Substitutions in a minibinder against chorismate mutase

The target is chorismate mutase from Erysipelotrichaceae.

Target sequence: MATRLDLDRLAIDEIDARLAELFEKRFEVVRDIIDYKVENRLPILDSSREKQIIETNVSRIQDDDIRVYFRKLYADMLDLSREFQDDILREK

Starting binder sequence: SELKRQIAETEALLAADEAEEAGYMGQLVDLRKQGASDEEFDAVYSKHKAVALEGIADRRRLVELDYQLEQEEAQ

Modelled complex:
Amino acid sequence: MATRLDLDRLAIDEIDARLAELFEKRFEVVRDIIDYKVENRLPILDSSREKQIIETNVSRIQDDDIRVYFRKLYADMLDLSREFQDDILREK
Amino acid sequence: SELKRQIAETEALLAADEAEEAGYMGQLVDLRKQGASDEEFDAVYSKHKAVALEGIADRRRLVELDYQLEQEEAQ
Repeated sequence: MATRLDLDRLAIDEIDARLAELFEKRFEVVRDIIDYKVENRLPILDSSREKQIIETNVSRIQDDDIRVYFRKLYADMLDLSREFQDDILREK
Repeated sequence: SELKRQIAETEALLAADEAEEAGYMGQLVDLRKQGASDEEFDAVYSKHKAVALEGIADRRRLVELDYQLEQEEAQ
């Protein structure tokens, strides 16, 4: 017999699968972005763009209690995205 | 306010990090076009990486300062 906790874990598992898929897709796009930056001698860090990305996506979160956590997560993801670009740059 | 001053200072540091990265990107691209050794490339790459890490630290500082300012203005 499934508990409410069991059902919540199944729901989280499904959500996590979608998150992993989107994370991978985002980083596939980032590969193309670093190729472009190298071709055009652009810096990996684009501080104004990152500010815009954070503001835009944080505004999508309607629950104030959740929004602060999303801001932290998205800032970390952008840091990881730049680290991924740095690693690719070294291999070029 | 003091927080607003610190935010502006940190934004300036982040902009400086970006400008330094642009300089190193140009050097790294030139080294590959010139057929420079992996050792010469890595020497410049290490400097680029150090600035990239500064950019991460500056971004994290800015996020914390923005959060503190929001809390102050909400009271």

All structures and binding effects described here are computed, not measured.

1. In the starting design, our first template, binder F41 rests against target R90, and binder I56 against target D79 and E83. Are F41Y and I56S bad news for binding? No, good news: predicted binding rises, and this variant becomes the template. Y41 keeps the R90 contact and hydrogen-bonds to the target backbone at L89, while S56 hydrogen-bonds to target D79 and R82. Serine may suit that charged patch better than greasy isoleucine, though this variant alone cannot assign the credit.

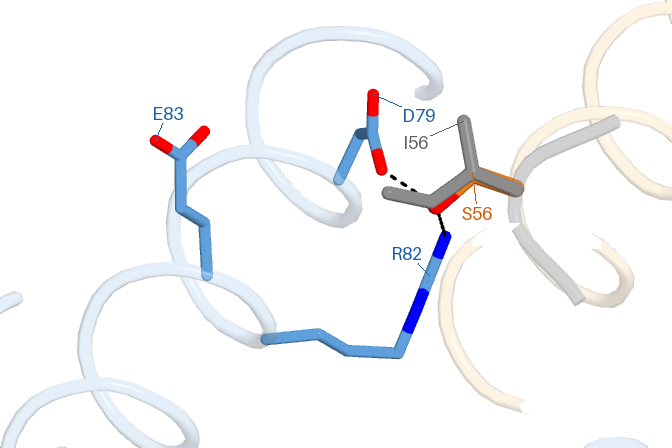
I56S, with the old side chain in gray, the new one in orange and target D79, R82 and E83 in blue. Throughout, dashed lines are the polar contacts of just the one model drawn; a bond that most other predictions lack is treated as absent in the text.

2. Binder Y41 touches target L89 and R90, and binder R60 forms a salt bridge with target D79. Do Y41K and R60K leave the target bound more firmly than the template does? No, less firmly, by prediction. K41 finds no lasting partner, and K60 only grazes target D76. Losing the aromatic ring, the salt bridge or both could be responsible.

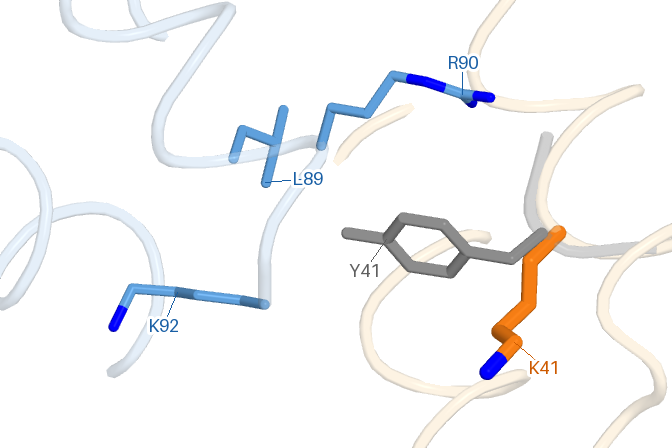
Y41K beside target L89, R90 and K92.

3. Binder L28 lies against target L89. Does the L28R variant bind less or more avidly than the template? Less avidly, as modelled. R28 still touches L89 and adds a salt bridge to target D86, but binder E21 loses contacts with target I44 and L45, and binder V29 leaves target R41. The long, charged side chain probably disturbs the seating of the first helix.

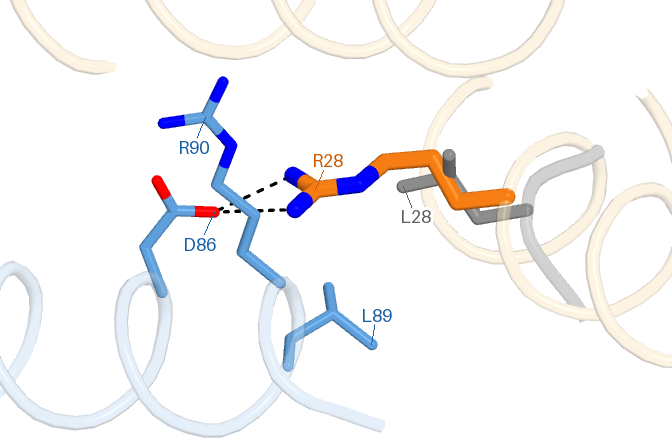
L28R with target D86, L89 and R90.

4. Binder L28 and Y41 both meet target L89, and Y41 also leans on target R90. Do L28V and Y41Q spell trouble? Yes, predicted binding suffers. V28 scarcely reaches L89, and Q41 has no stable contact. Binder D42 also loses its salt bridge to R90, and binder Y45 lets go of target D86. Trimming both side chains seems to loosen this whole patch.

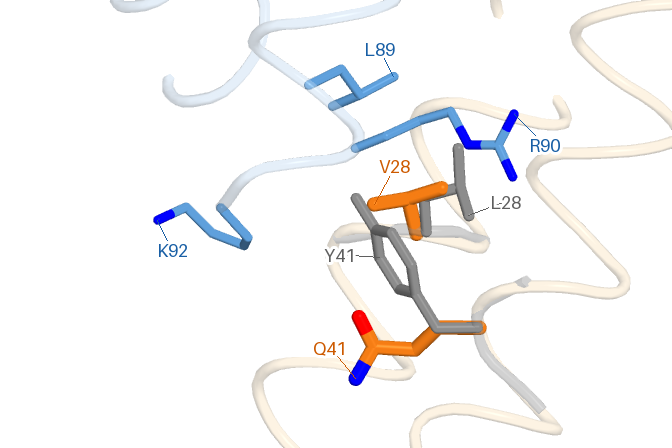
Y41Q and L28V near target L89, R90 and K92.

5. Target R90 has binder Y41 against it and binder D42 as a salt-bridge partner. Is the target held more firmly after Y41D and D42Y? No, it is predicted to be held far less firmly. Y42 touches R90, but D41 engages nothing consistently, and binder Y45 loses packing against target D86. Ring and acid apparently need their original places, since swapping them preserves composition but not geometry.

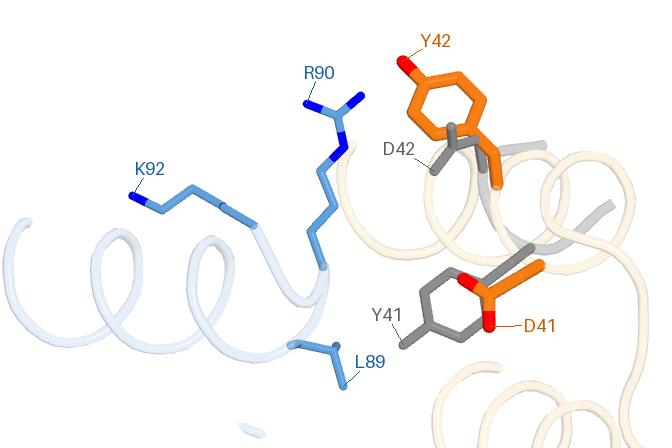
Y41D and D42Y alongside target L89, R90 and K92.

6. Binder R59 hydrogen-bonds to the target's S47 backbone, pairs with its E50 and touches its I54, while binder Y41 meets target L89 and R90. Would Y41Q with R59K bind less or more avidly? Less avidly, the prediction says. Q41 only brushes target K92, and K59 touches E50 without arginine's polar bonds. Y41Q also featured in an earlier setback, so the lysine's share is uncertain.

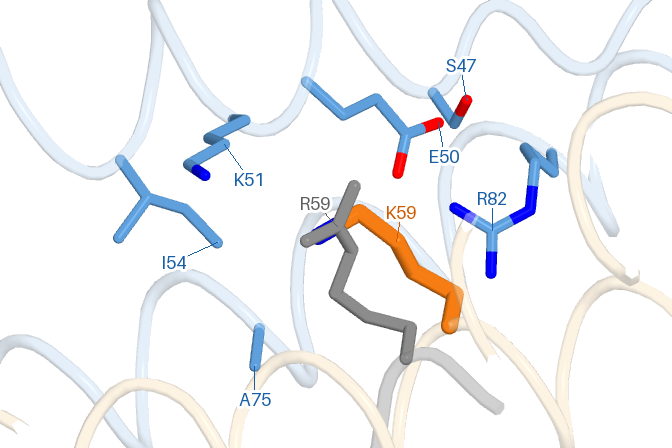
R59K among target S47, E50, K51, I54, A75 and R82.

7. Binder D30 forms a salt bridge with target R41, and binder R32 lies along target K92, bonding to its backbone. Are D30W and R32D bad news? Yes, computed binding suffers badly. W30 makes no lasting contact, D32 hardly reaches K92, and the backbone hydrogen bond from binder G26 to R41 disappears. The likely cost is losing polar attachments on both sides of this helix end.

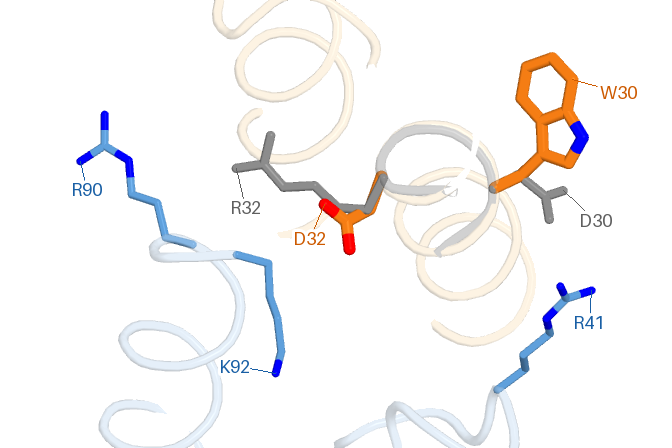
R32D and D30W with target R41, R90 and K92.

8. Does R32W alone, replacing the binder arginine that touches and bonds to target K92, give a firmer hold? No, the modelled hold is weaker. Tryptophan still lies against K92 but lacks the backbone hydrogen bond, and the salt bridge between binder D42 and target R90 goes too. Bulk seems a poor replacement for arginine's flexible reach and hydrogen bonding.

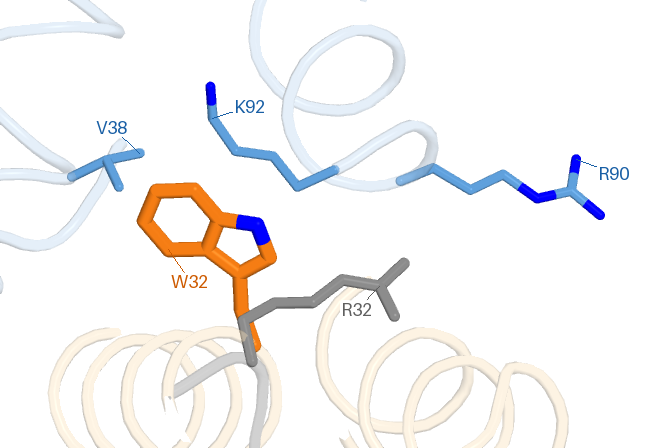
R32W near target V38, R90 and K92.

9. Binder Y41 bonds to the target's L89 backbone and rests on its R90. Does the reversion Y41F bind less or more avidly? About equally avidly, by prediction, and the template keeps Y41. Phenylalanine retains the R90 contact without the hydrogen bond. This suggests that the ring matters more than the hydroxyl, and that I56S supplies most of the first variant's gain.

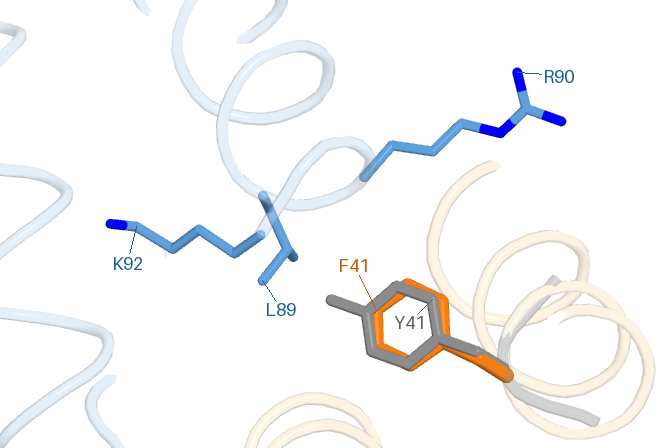
Y41F beside target L89, R90 and K92.

10. Binder E20 has no regular target partner, while binder R60 pairs with target D79. Do E20Q and R60Q hurt binding? No, predicted binding improves, and both enter the template. Q20 remains out of contact. Q60 hydrogen-bonds to target D76 and D79, while binder S56 gives up its bond to D79. An amide may fit these neighboring acids well, but removing the charge at position 20 could also contribute.

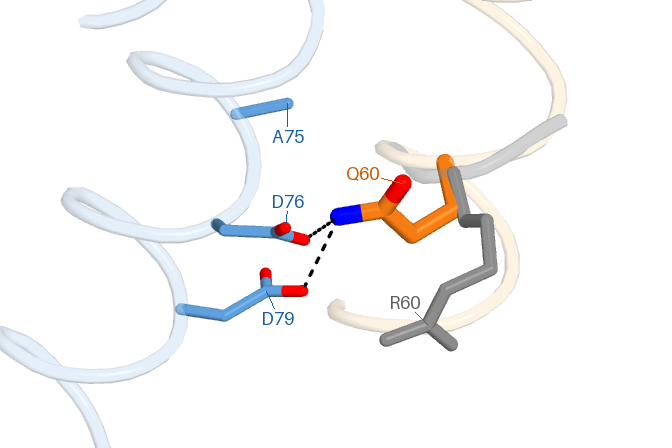
R60Q with target A75, D76 and D79.

11. In this template, binder Y41 still meets target L89 and R90, and binder R59 meets target S47, E50 and I54. Do Y41D and R59K tighten the hold? No, they are expected to loosen it. D41 has no steady partner, K59 merely touches E50, and binder D42 loses its salt bridge to R90. This fits a need for a ring at position 41, although neither substitution is isolated.

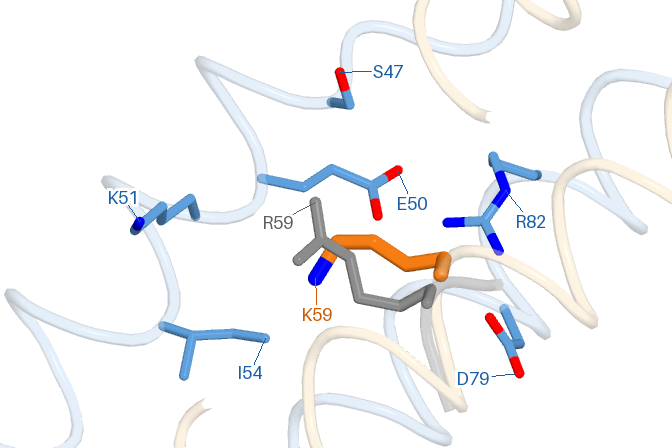
R59K amid target S47, E50, K51, I54, D79 and R82.

12. Binder Y67 sits against target V68, and binder Y41 against target L89 and R90. Does Y41F with Y67E bind less or more avidly? Less avidly, as computed. F41 keeps the R90 contact, and E67 touches target V68, R71 and K72. Because Y41F was neutral on the previous template, suspicion falls on Y67E, though its broader contacts do not explain the decline.

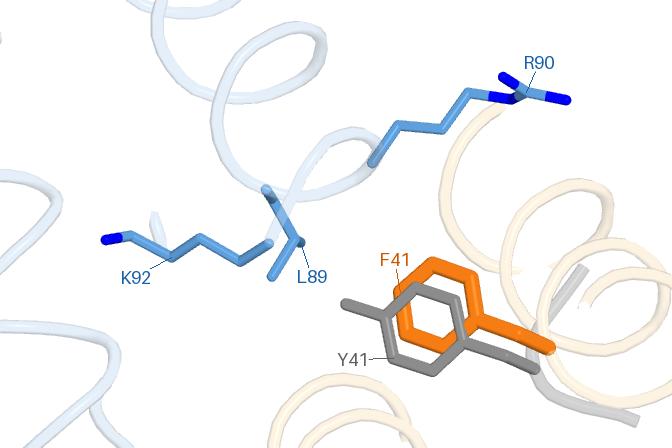
Y41F next to target L89, R90 and K92.

13. Binder H48 hydrogen-bonds to target D86 and touches target L89. Is H48W bad news for binding? Yes, binding is predicted to suffer. Tryptophan keeps both interactions and also reaches target I44, while farther away binder R59 loses touch with target I54. The local contacts offer no clear cause, but the larger ring may be hard to accommodate.

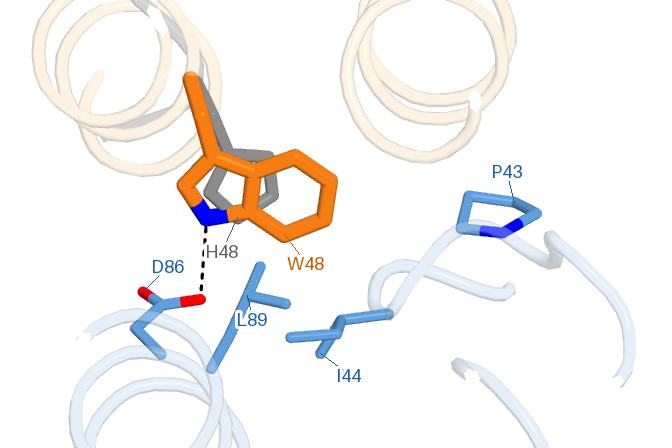
H48W with target P43, I44, D86 and L89.

14. Binder E21 touches target P43 and L45 and hydrogen-bonds to the target backbone at I44 and L45, while binder Y41 meets target L89 and R90. Do E21L and Y41F secure the target more firmly? No, less firmly in the model. L21 keeps only its packing against L45, and F41 only R90. With Y41F previously neutral, the likelier cause is that leucine cannot hydrogen-bond to the target loop.

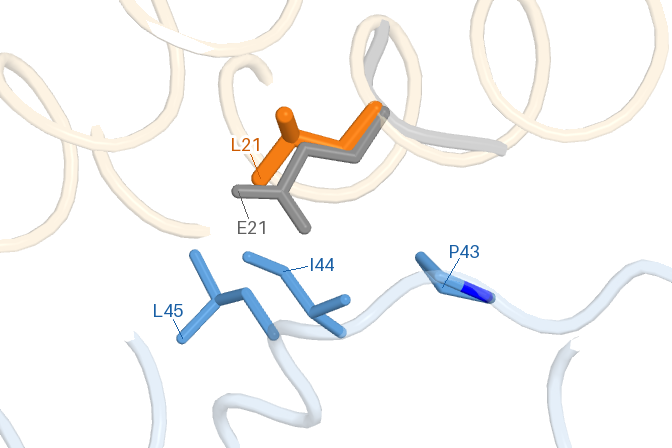
E21L beside target P43, I44 and L45.

15. Binder L28 contacts target L89, and binder R59 contacts target S47, E50 and I54. Will L28V with R59D bind less or more avidly? Far less avidly, according to the prediction. V28 still touches L89. D59 gains a salt bridge to target R82 but sits near the negative E50, and binder Q60 loses its bond to target D76. Charge repulsion is a plausible cause, perhaps compounded by the shorter valine.

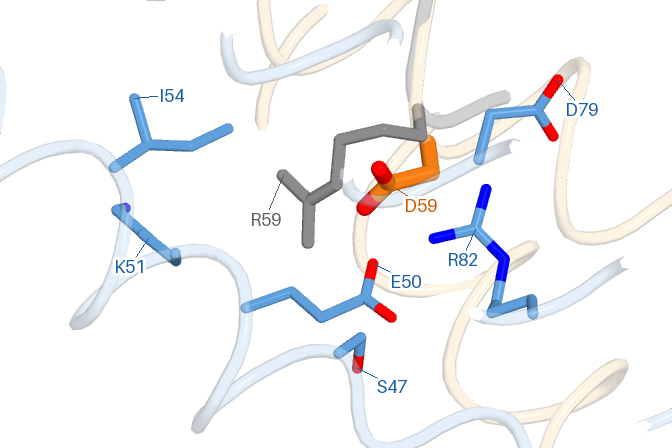
R59D among target S47, E50, K51, I54, D79 and R82.

16. Binder L28 leans on target L89, and binder E70 forms a salt bridge with target R71. Do L28Q and E70D harm binding? Yes, predicted binding falls sharply. Both contacts survive, yet binder Y45 parts from target D86, and binder E21 from target P43. A polar amide may suit L89 poorly, and the shorter acid may pull the binder out of position, but their effects cannot be separated.

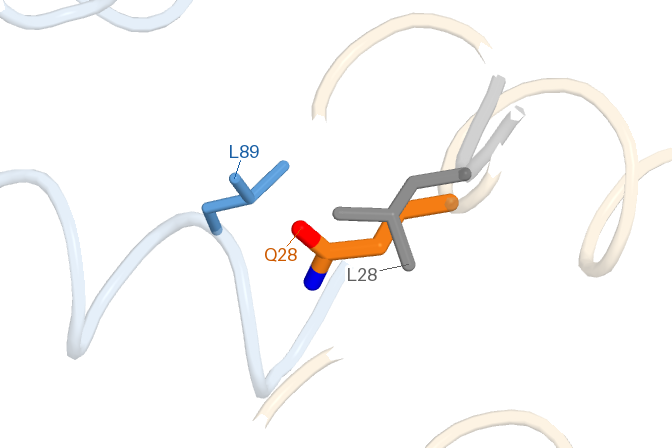
L28Q and target L89.

17. Binder A22 touches target P43, and binder Y67 touches target V68. Is the target bound more firmly with A22L and Y67R? No, about as firmly by prediction, so the template stands. Each new side chain keeps its predecessor's partner. Arginine's long carbon stem may stand in for the ring against V68, though opposing effects of the two substitutions could also cancel.

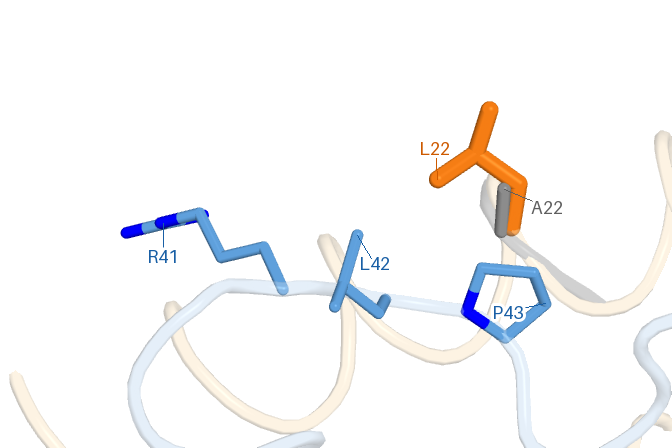
A22L near target R41, L42 and P43.

18. Binder R59 bonds to the target's S47 backbone, forms a salt bridge with its E50 and touches its I54. Does R59M bind less or more avidly? More avidly, as modelled, and it becomes the template. Methionine nestles against target S47, E50 and K51, and binder D66 gains a salt bridge to K51, despite nearing the like-charged target E55. Arginine's polar bonds thus appear dispensable. A flexible, uncharged side chain may cost less to bury and be a better neighbor for K51.

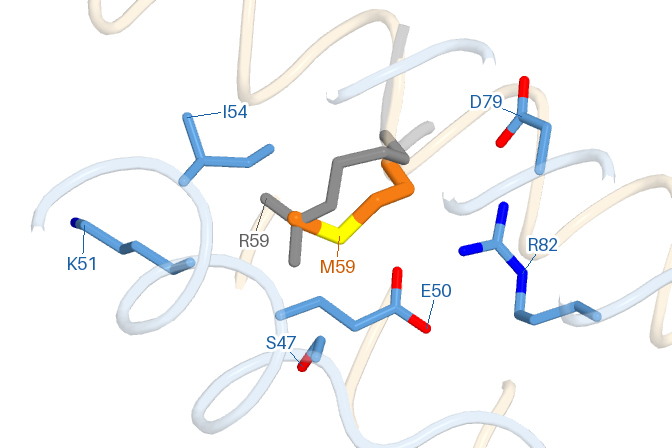
R59M amid target S47, E50, K51, I54, D79 and R82.

The best design overall carries E20Q, F41Y, I56S, R59M and Q60 in place of R60. It is predicted to bind far better than the starting design, with a confidently modelled interface.

Final binder sequence: SELKRQIAETEALLAADEAQEAGYMGQLVDLRKQGASDEEYDAVYSKHKAVALEGSADMQRLVELDYQLEQEEAQ

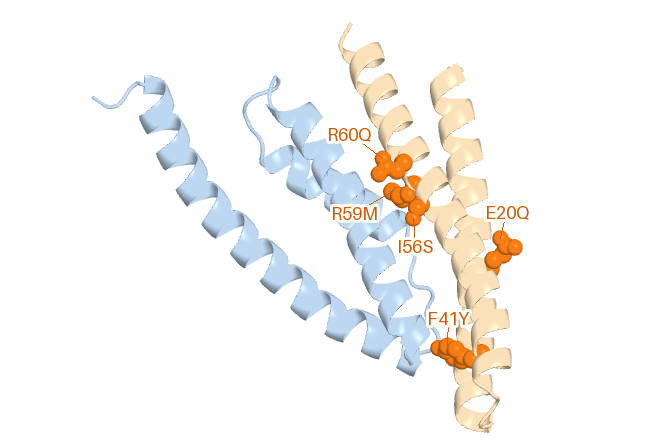
The final complex, with the target in pale blue, the binder in pale orange and side chains that differ from the start as orange spheres.

What does this target want from a binder? Around target L89, R90 and K92, the predictions favor leucine at binder position 28, arginine at 32, an aromatic ring at 41 and aspartate at 42, with histidine preferred over tryptophan at 48. Along the target stretch from R41 to S47, they favor a backbone-bonding glutamate at binder position 21 and probably aspartate at 30. Binder E18, M25 and Y45 also carry much of the modelled interface, though no variant tests them.

Facing target D76, D79 and R82, the predictions favor neutral hydrogen-bonding side chains: serine at binder position 56 and, less certainly, glutamine at 60. Beside target E50 and K51, they favor methionine at 59.

The predictions disfavor removing the ring at binder position 41, shortening 28 or making it polar, and placing acids at 32, 59 or 67, although much of that evidence comes from paired substitutions. They also caution against adding a salt bridge or a bulkier side chain at the expense of contacts elsewhere.